Q: An exposed β-strand poses a double chemical problem: its backbone needs hydrogen-bond partners, while nearby nonpolar side chains need cover from water. How does a 74-residue minibinder handle this on a Calx-beta domain-containing protein from Halobacteria?

The target sequence is: MATASFTTADATRNSAVDVTSDELSAHSLDVASSVYINSTGPLVNVTNRLGQDVTITVALRSDSQHIGDLVVDGTVVGNATSFTLTKGATRTVDIEIPDDSSLSDETVYFSVDASAPGLEVTAPDRRASVNE

The starting binder is: DILIINIRDISYGMKTRVKAKAELVESISFVKSGNSHTLIVKFKDGSELVIIMPVPKDDASKIELTIEEVPENN

In silico complex, binder last:
């Protein structure tokens, strides 16, 4: 059950919040529910549905940096990466996790930020379970 | 004006903030789709931002959504 609250400052209250039950066919930010030890696989898929280029930053939270490294287009990029997505483009950020069974049952935490003229999106504490 | 949208799932501990120039925004929608809560920001040029907030099915989820419109400082 969801509860919503509204706060306005110096402006007419925005009441455009609408809760409907429907299938959504497209997502700007799609986070994997699970990632796997001893593999490289998808962590997050980002699609630019904006009418302009967007700069995306994906970063592992400091207490998750021991779990693995981010991978973009087959290149290991470490704890964080930034890239620009043109209109309509999609990019997958993978995570490479070593063959270390002690990482099973951990949760990898990361943030996704998006920036474009007139728009800033901050999405901390995205997460995926680490499985065998 | 700047629209500041904060959405937070208290039970799952996940949040998203969107700051957008108000003149670019056509509408803001929050919808439940399966086991997810989705924030949709539609822009006047026909583009959109779609953010999914996954929610565990077996817990009551408490979502806080705040929308503020504040003046731009020039």
């Amino acid at each position: 059950m969801a509860t919503a609250s509204f706060t306005t400052a110096d402006a007419t209250r925005n009441s455009a919040v609408d809760v409907t039950s429907d299938e959504l066919s497209a997502h700007s930010l799609d986070v994997a529910s699970s990632v796997y030890i001893n593999s490289t696989g998808p962590l997050v898929n980002v699609t630019n549905r904006l009418g302009q280029d967007v700069t995306i930053t994906v970063a592992l939270r400091s207490d998750s940096q021991h779990i693995g490294d981010l991978v973009v287009d087959g290149t290991v990029v470490g704890n964080a990466t930034s890239f620009t997505l043109t209109k309509g483009a999609t990019r997958t950020v993978d995570i490479e996790i070593p063959d270390d069974s002690s990482l099973s049952d951990e949760t990898v935490y990361f943030s996704v930020d998006a920036s474009a003229p007139g728009l800033e999106v901050t999405a901390p504490d995205r997460r995926a379970s680490v499985n065998e | 004006d700047i629209l500041i949208i904060n959405i937070r799932d208290i039970s799952y501990g996940m949040k998203t903030r969107v700051k957008a120039k108000a003149e670019l925004v056509e509408s803001i929608s929050f919808v439940k789709s399966g086991n997810s809560h989705t924030l949709i920001v539609k822009f006047k040029d026909g583009s959109e931002l779609v953010i999914i907030m996954p929610v565990p099915k077996d817990d009551a989820s408490k979502i806080e959504l705040t929308i503020e419109e504040v003046p731009e400082n020039n």

A: All structures and binding outcomes here come from computation, and none from measurement. The binder pairs its strands with the target's backbone around Asp18, Ser28, Arg49 and Glu120. Each step is compared with the baseline, the best design so far.

Q: What does Ile67→Gln with Glu68→Phe do in the binder's sixth strand?

A: Ile67 grazes target Asn14 and Val17, while Glu68 has no lasting partner. The pair is predicted to be harmless, and the baseline stays. In a shifted pose, Gln67 brushes target Phe6, and Phe68 finds nothing to cover.

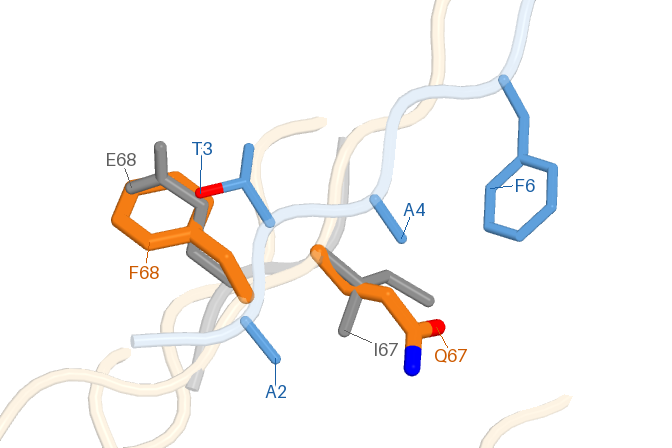
Ile67→Gln and Glu68→Phe are overlaid near target Ala4 and Phe6, with old side chains gray, new ones orange and target residues blue. The close-ups each come from a single predicted structure, whose polar contacts are dashed; the text counts only contacts that most of the models share.

Q: What about Lys42→Tyr with Ile52→Glu?

A: Lys42 makes no regular contact; Ile52, in strand five, rests against target His27. The modelled interface improves, making this the baseline. Glu52 keeps that packing and hydrogen-bonds to the histidine, which may outweigh repulsion from target Asp30. Tyr42 stays off the target, though its contribution cannot be excluded.

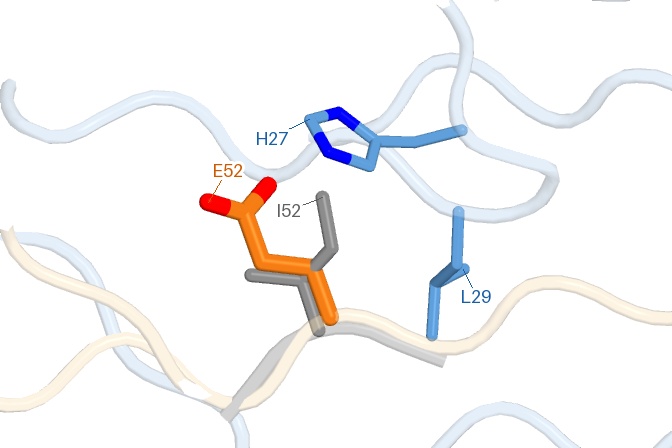
Ile52→Glu is shown with target His27 and Leu29.

Q: And Ile67→Trp with Val70→His?

A: Of these sixth-strand residues, only Ile67 reaches the target, faintly, at Val17. The variant is a poorer predicted binder. Trp67 skims target Ala4 and Ala9, and binder Glu69 loses its salt bridge to target Arg13. The bulky ring may drive the accompanying pose shift.

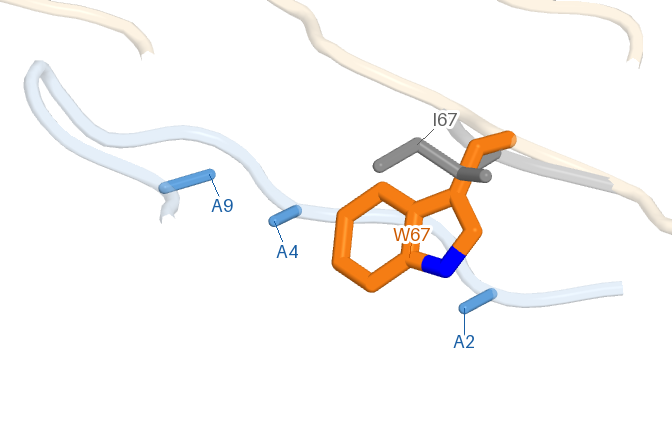
Ile67→Trp is overlaid near target Ala4 and Ala9.

Q: How do Asp45→Ala and Glu68→Asp fare?

A: Loop residue Asp45 brushes target Gly51, and Glu68 brushes target Ala9. The modelled interface deteriorates sharply. Neither replacement holds a contact, the pose moves, and binder Ser47 and Glu48 lose hydrogen bonds to target Gly51 and Arg49. Perhaps Asp45 shapes the turn that positions them.

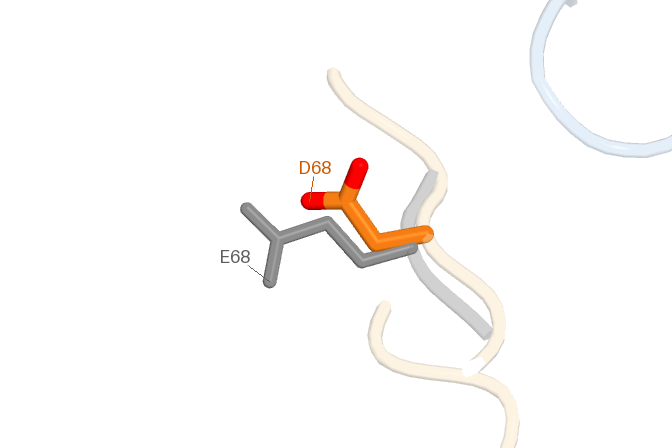
Glu68→Asp is overlaid, with no target residue close enough to draw.

Q: What follows from Lys32→Glu, Leu49→Val and Val70→Asp?

A: Lys32 pairs backbones with target Thr20, Leu49 meets target Val121, and Val70 is unengaged. This step is expected to reduce affinity. Val49 keeps its partner, but Glu32 makes only glancing contacts, suggesting that the third strand's pairing frays.

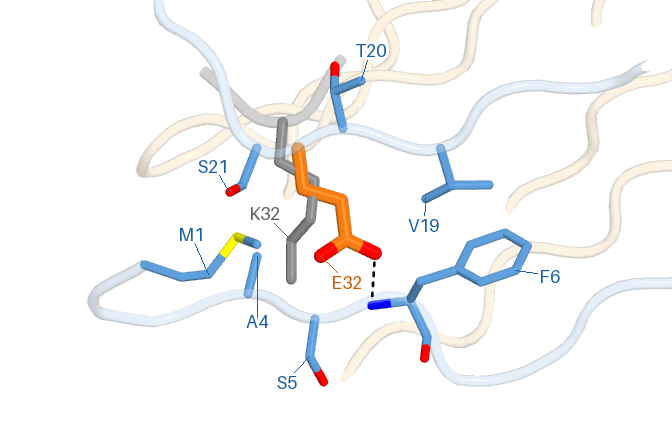
Lys32→Glu is shown near target Phe6, Thr20 and Ser21.

Q: What of Ala20→Ser, Ile28→Leu and Ser33→Val?

A: The originals sit loosely near target Gly118, Val17 and Asp22, respectively. The combination is predicted to be harmful. Ser20 hydrogen-bonds to the backbone of target Gly118, but Leu28 disengages, the pose shifts, and binder Val50 unpairs from target Ser28. The new bond apparently cannot repay the losses.

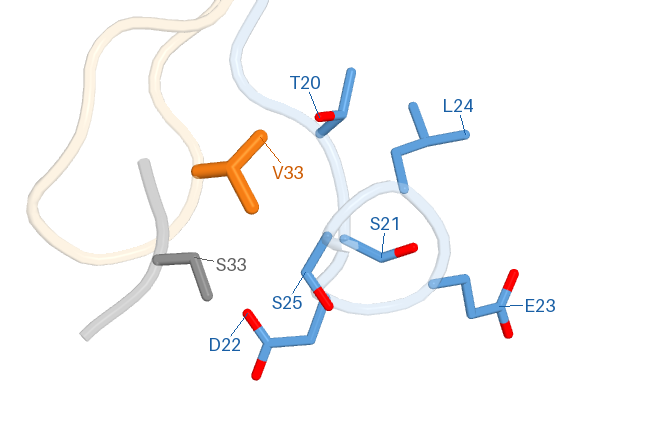
Ser33→Val appears beside the target stretch from Thr20 to Ser25.

Q: And Phe30→Leu with Phe43→Tyr?

A: Phe30 pairs backbones with target Asp18; Phe43, in strand four, covers target Leu50 and Leu119. The modelled interface deteriorates. In the altered pose, Leu30 loses its pairing and Tyr43 retains only target Leu50. Either a lost ring or a hydroxyl among leucines could be responsible.

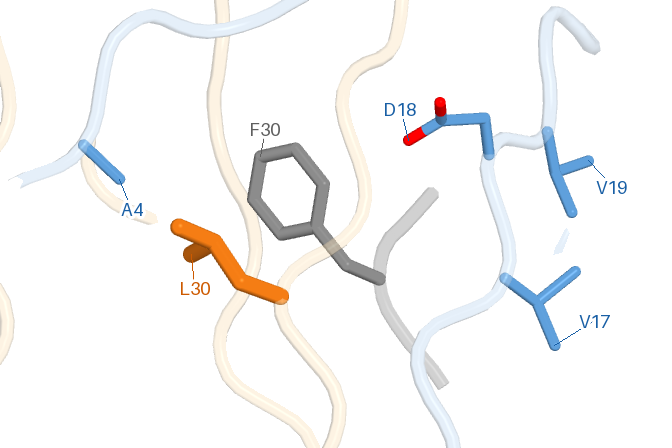
Phe30→Leu is shown with target Val17, Asp18 and Val19.

Q: What happens with Tyr12→Glu, Val50→Gln and Ile67→Asn?

A: Loop residue Tyr12 lies against target Arg127, Val50 engages target His27 and Ser28, and Ile67 grazes target Val17. The result is a poorer predicted binder. Glu12 gains a salt bridge to the arginine and Gln50 keeps its backbone bonds, but both lose packing, which may matter more.

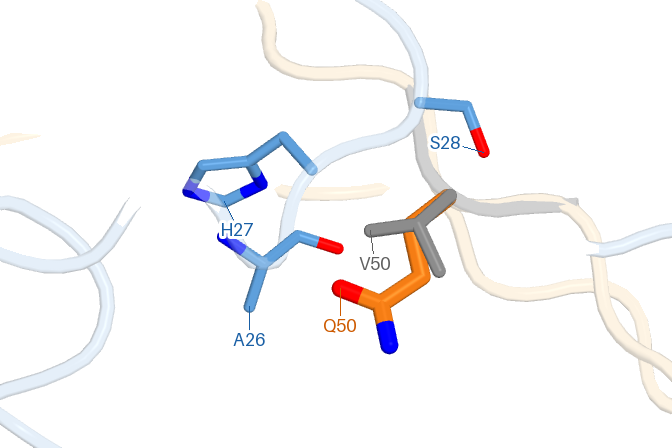
Val50→Gln is overlaid beside target His27 and Ser28.

Q: How about Leu65→Phe with Glu68→Gln?

A: The old side chains just reach target Val17 and Ala9, respectively. Predicted affinity is about unchanged, so the baseline stands. Phe65 only skims target Phe6 and Ala9 and Gln68 has no partner, so probably little is gained or lost.

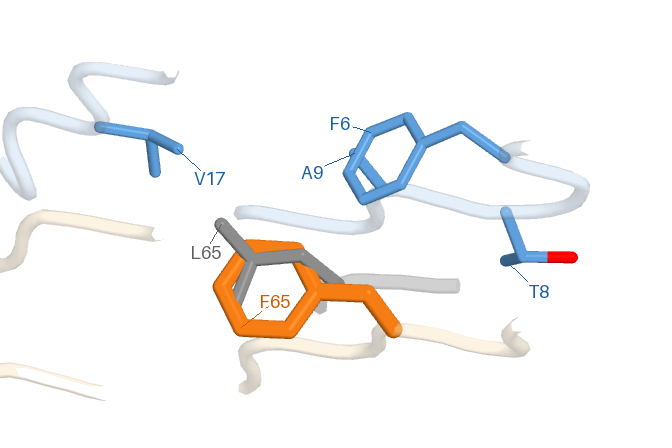
Leu65→Phe is shown near target Phe6, Ala9 and Val17.

Q: What do Phe43→Met, Glu52→Arg and Ile67→Gly do?

A: Phe43 covers target Leu50 and Leu119, Glu52 bonds to target His27 near Asp30, and Ile67 brushes target Val17. The modelled interface improves, and all three enter the baseline. The binder repositions: Arg52 pairs backbones with target Asn45 and lies against target Leu29, while Met43 keeps target Leu50. Binder Ile5, Met14 and Ala20 gain packing, though hydrogen bonds to target Arg126 go. Relief of charge repulsion is plausible, but no replacement is isolated.

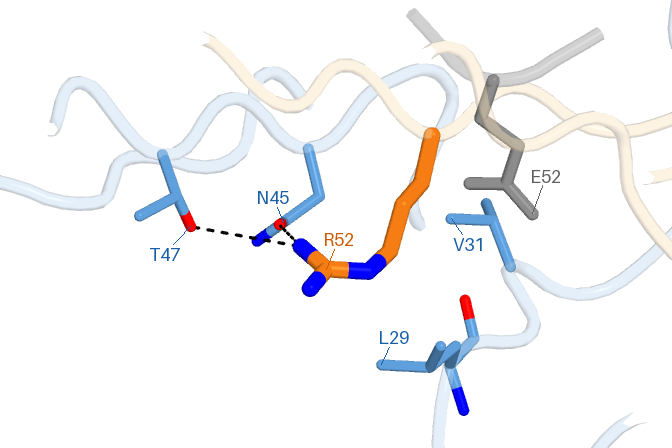
Glu52→Arg is overlaid near target Leu29 and Asn45.

Q: And Glu48→Asp, Met53→Gln and Lys62→Ala?

A: Glu48 forms a salt bridge with target Arg49, Met53 nestles among target Val44, Val112, Ala123 and Arg126, and Lys62 is free. This step is predicted to be harmful. Asp48 preserves the bridge. Gln53 hydrogen-bonds to target Arg126 but leaves target Val112 and Ala123, suggesting that an amide suits this nonpolar patch less well.

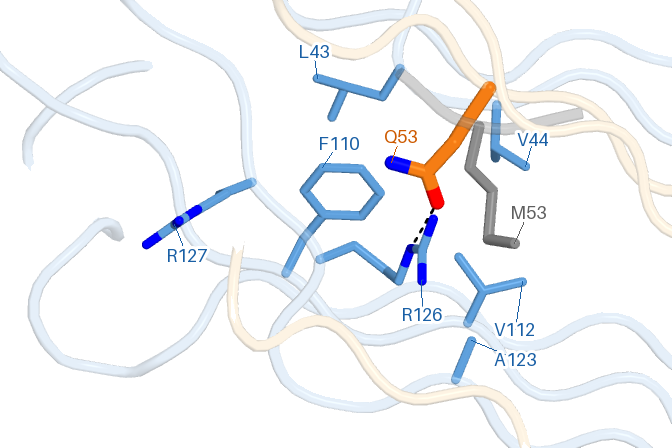
Met53→Gln is shown among target Val44, Val112, Ala123 and Arg126.

Q: What about Met43→Glu with Ile51→Asn?

A: Met43 touches target Leu50, and Ile51, in strand five, covers target Val46 and Val121. This is a far poorer predicted binder. No reliable pose emerges, so the new contacts are unknown. Burying polar groups against those hydrocarbons would probably be costly.

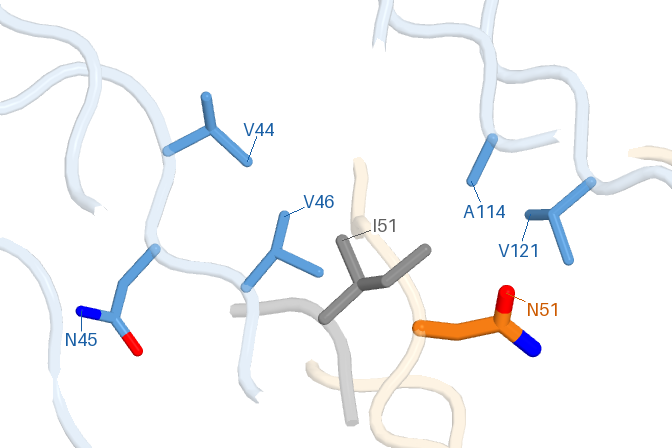
Ile51→Asn is laid onto the baseline pose near target Val46 and Val121.

Q: How do Lys15→Thr and Leu39→Val fare?

A: Lys15, in strand two, skims target Thr122 through Pro124; Leu39, in strand four, meets target Val121. The pair is expected to enhance affinity and joins the baseline. Thr15 remains peripheral and Val39 loses contact, so local contacts don't explain it. Elsewhere, binder Ile28, Phe30 and Asn35 settle onto target Val17, Val19 and Ser28, possibly reflecting a closer fit.

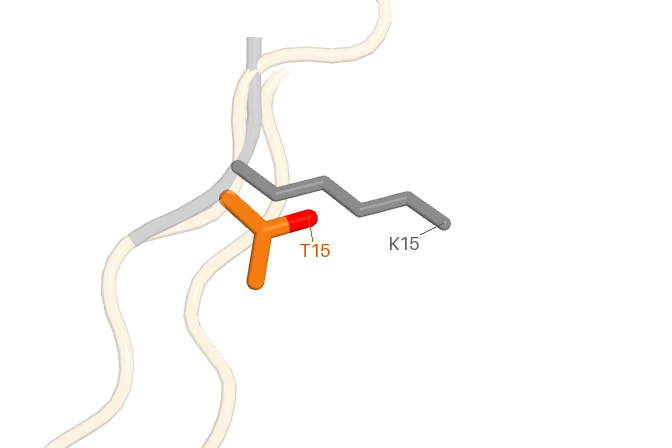
Lys15→Thr is shown with no target residue close enough to draw.

Q: What comes of Tyr12→Asp, Arg17→Leu and Lys62→Ala?

A: Tyr12 rests on target Arg127, Arg17 pairs backbones with target Thr122, and Lys62 grazes target Ser5. The modelled interface deteriorates greatly. Backbone bonds persist at 12 and 17, and Ala62 adds one to target Thr3. However, the tyrosine's packing disappears, as does binder Arg52's salt bridge to target Asp30; both losses may contribute.

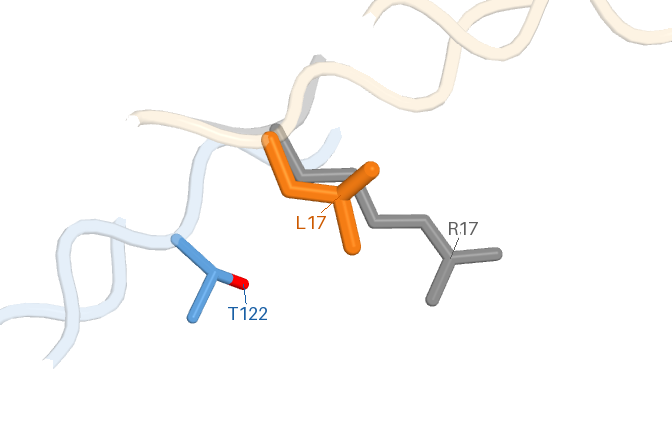
Arg17→Leu is shown beside target Thr122.

Q: And Arg17→Leu with Lys21→Leu?

A: Both belong to strand two, pairing with the backbone of target Thr122 and Gly118, respectively. This step is expected to reduce affinity severely. The binder's placement becomes too uncertain for contacts to explain why.

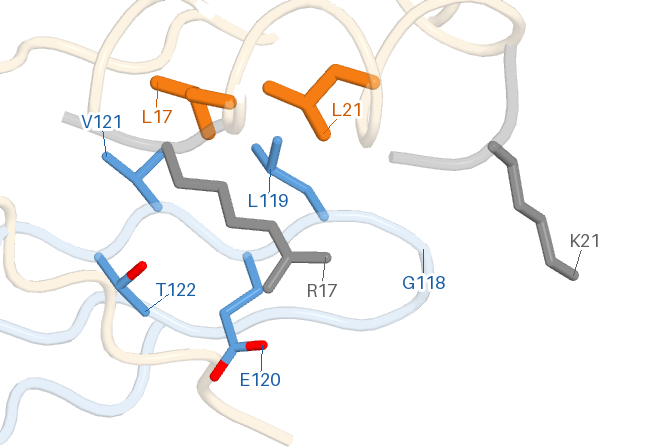
Arg17→Leu and Lys21→Leu are laid onto the baseline pose along target Gly118 through Thr122.

Q: What about Met53→Gln with Ile63→Val?

A: Met53 contacts target Val112, Ala123 and Arg126; Ile63 pairs with target Ser5 and covers target Val19. The step is predicted to be harmless, without displacing the baseline. The pose shifts, Val63 disengages, and Gln53 bonds to the backbone of target Arg127. New hydrogen bonds from strand two may offset the losses.

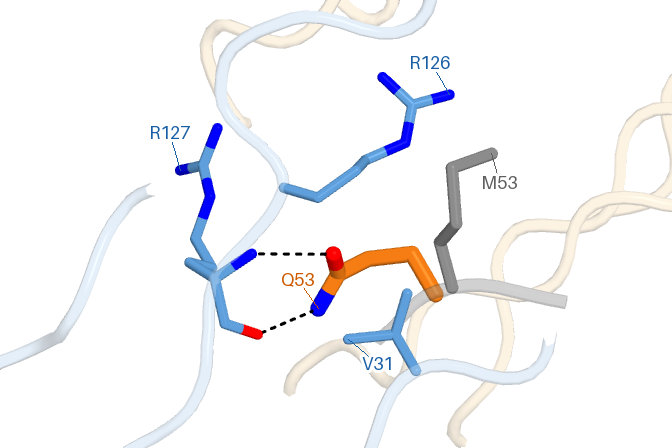
Met53→Gln is overlaid near target Val31, Arg126 and Arg127.

Q: How does Arg17→Leu do with Val18→Ile?

A: Arg17 pairs with target Thr122, and Val18 touches target Val121. The modelled interface holds level, and the baseline stays. Both contacts survive, suggesting that Leu17 alone does not explain the earlier large losses.

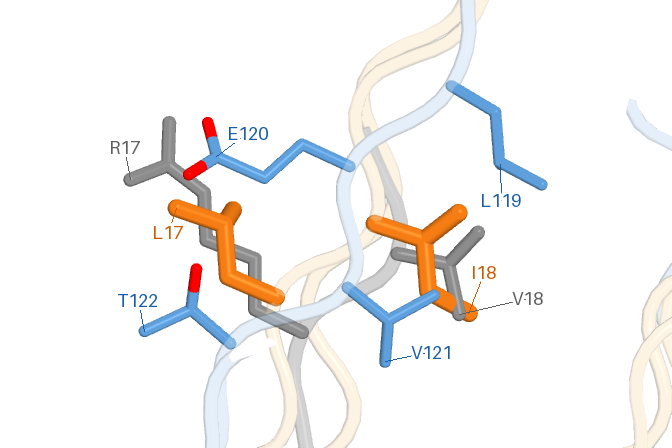
Arg17→Leu and Val18→Ile are shown beside target Val121 and Thr122.

Q: And Arg17→Leu with Glu48→Asp and Ser61→Asp?

A: Arg17 pairs with target Thr122, Glu48 with target Arg49 and Leu50, and Ser61 has no stable partner. This is a poorer predicted binder. Those pairings and the salt bridge to target Arg49 all remain, leaving the decline unexplained.

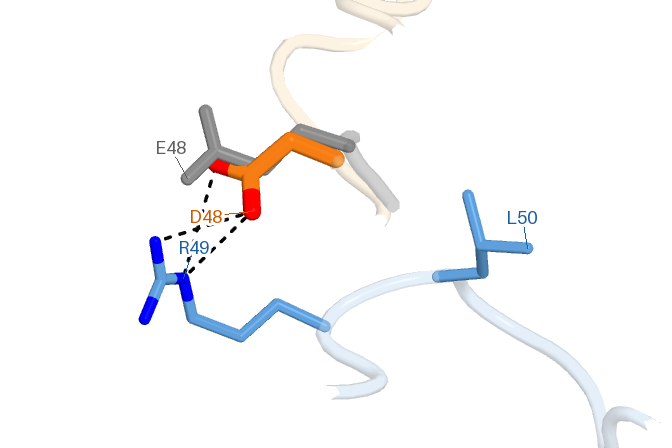
Glu48→Asp is shown with target Arg49 and Leu50.

Q: Which design comes out best overall?

A: It carries Lys15→Thr, Leu39→Val, Lys42→Tyr, Phe43→Met, Ile52→Arg (by way of Glu) and Ile67→Gly. It is a far better predicted binder than the start, with a confidently modelled interface.

Its sequence is: DILIINIRDISYGMTTRVKAKAELVESISFVKSGNSHTVIVYMKDGSELVIRMPVPKDDASKIELTGEEVPENN

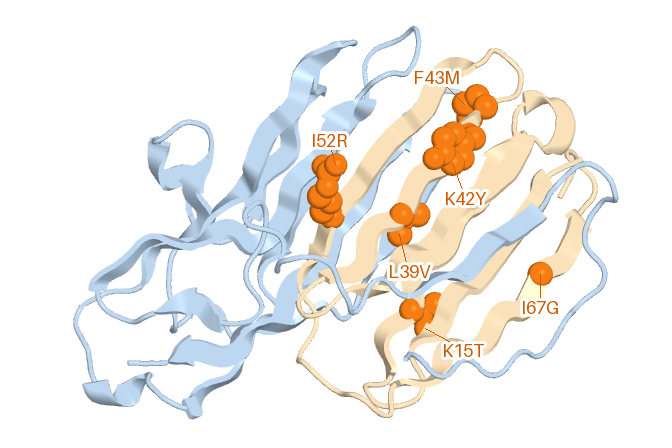
The whole final complex shows the target in pale blue and the binder in pale orange, with side chains that differ from the start as orange spheres.

Q: What does this target want from a binder?

A: The predictions favor extensive backbone pairing. Binder positions 17, 19 and 21 run along target Thr122 to Gly118; positions 28, 30 and 32 along target Ala16 to Asp22; and positions 48, 50 and 52 along target Leu50 to Asn45.

They also favor nonpolar cover between those strands: binder Ile28 and Phe30 on target Val17 and Val19, Met43 on target Leu50, and Ile51 on target Val46 and Val121. Binder Met53 suits the patch at target Val112, although glutamine is tolerated in one shifted pose. Around this core, the preferred design has an aromatic residue at 12 against target Arg127, an acid at 48 facing target Arg49, and a base at 52 facing target Asp30.

The predictions disfavor combinations that make 43 and 51 polar, put an acid at 12, or remove binder Asp45 or Lys21. Since replacements always come in groups, these preferences are inferences, but a new hydrogen bond or salt bridge often fails to compensate for lost packing or strand pairing.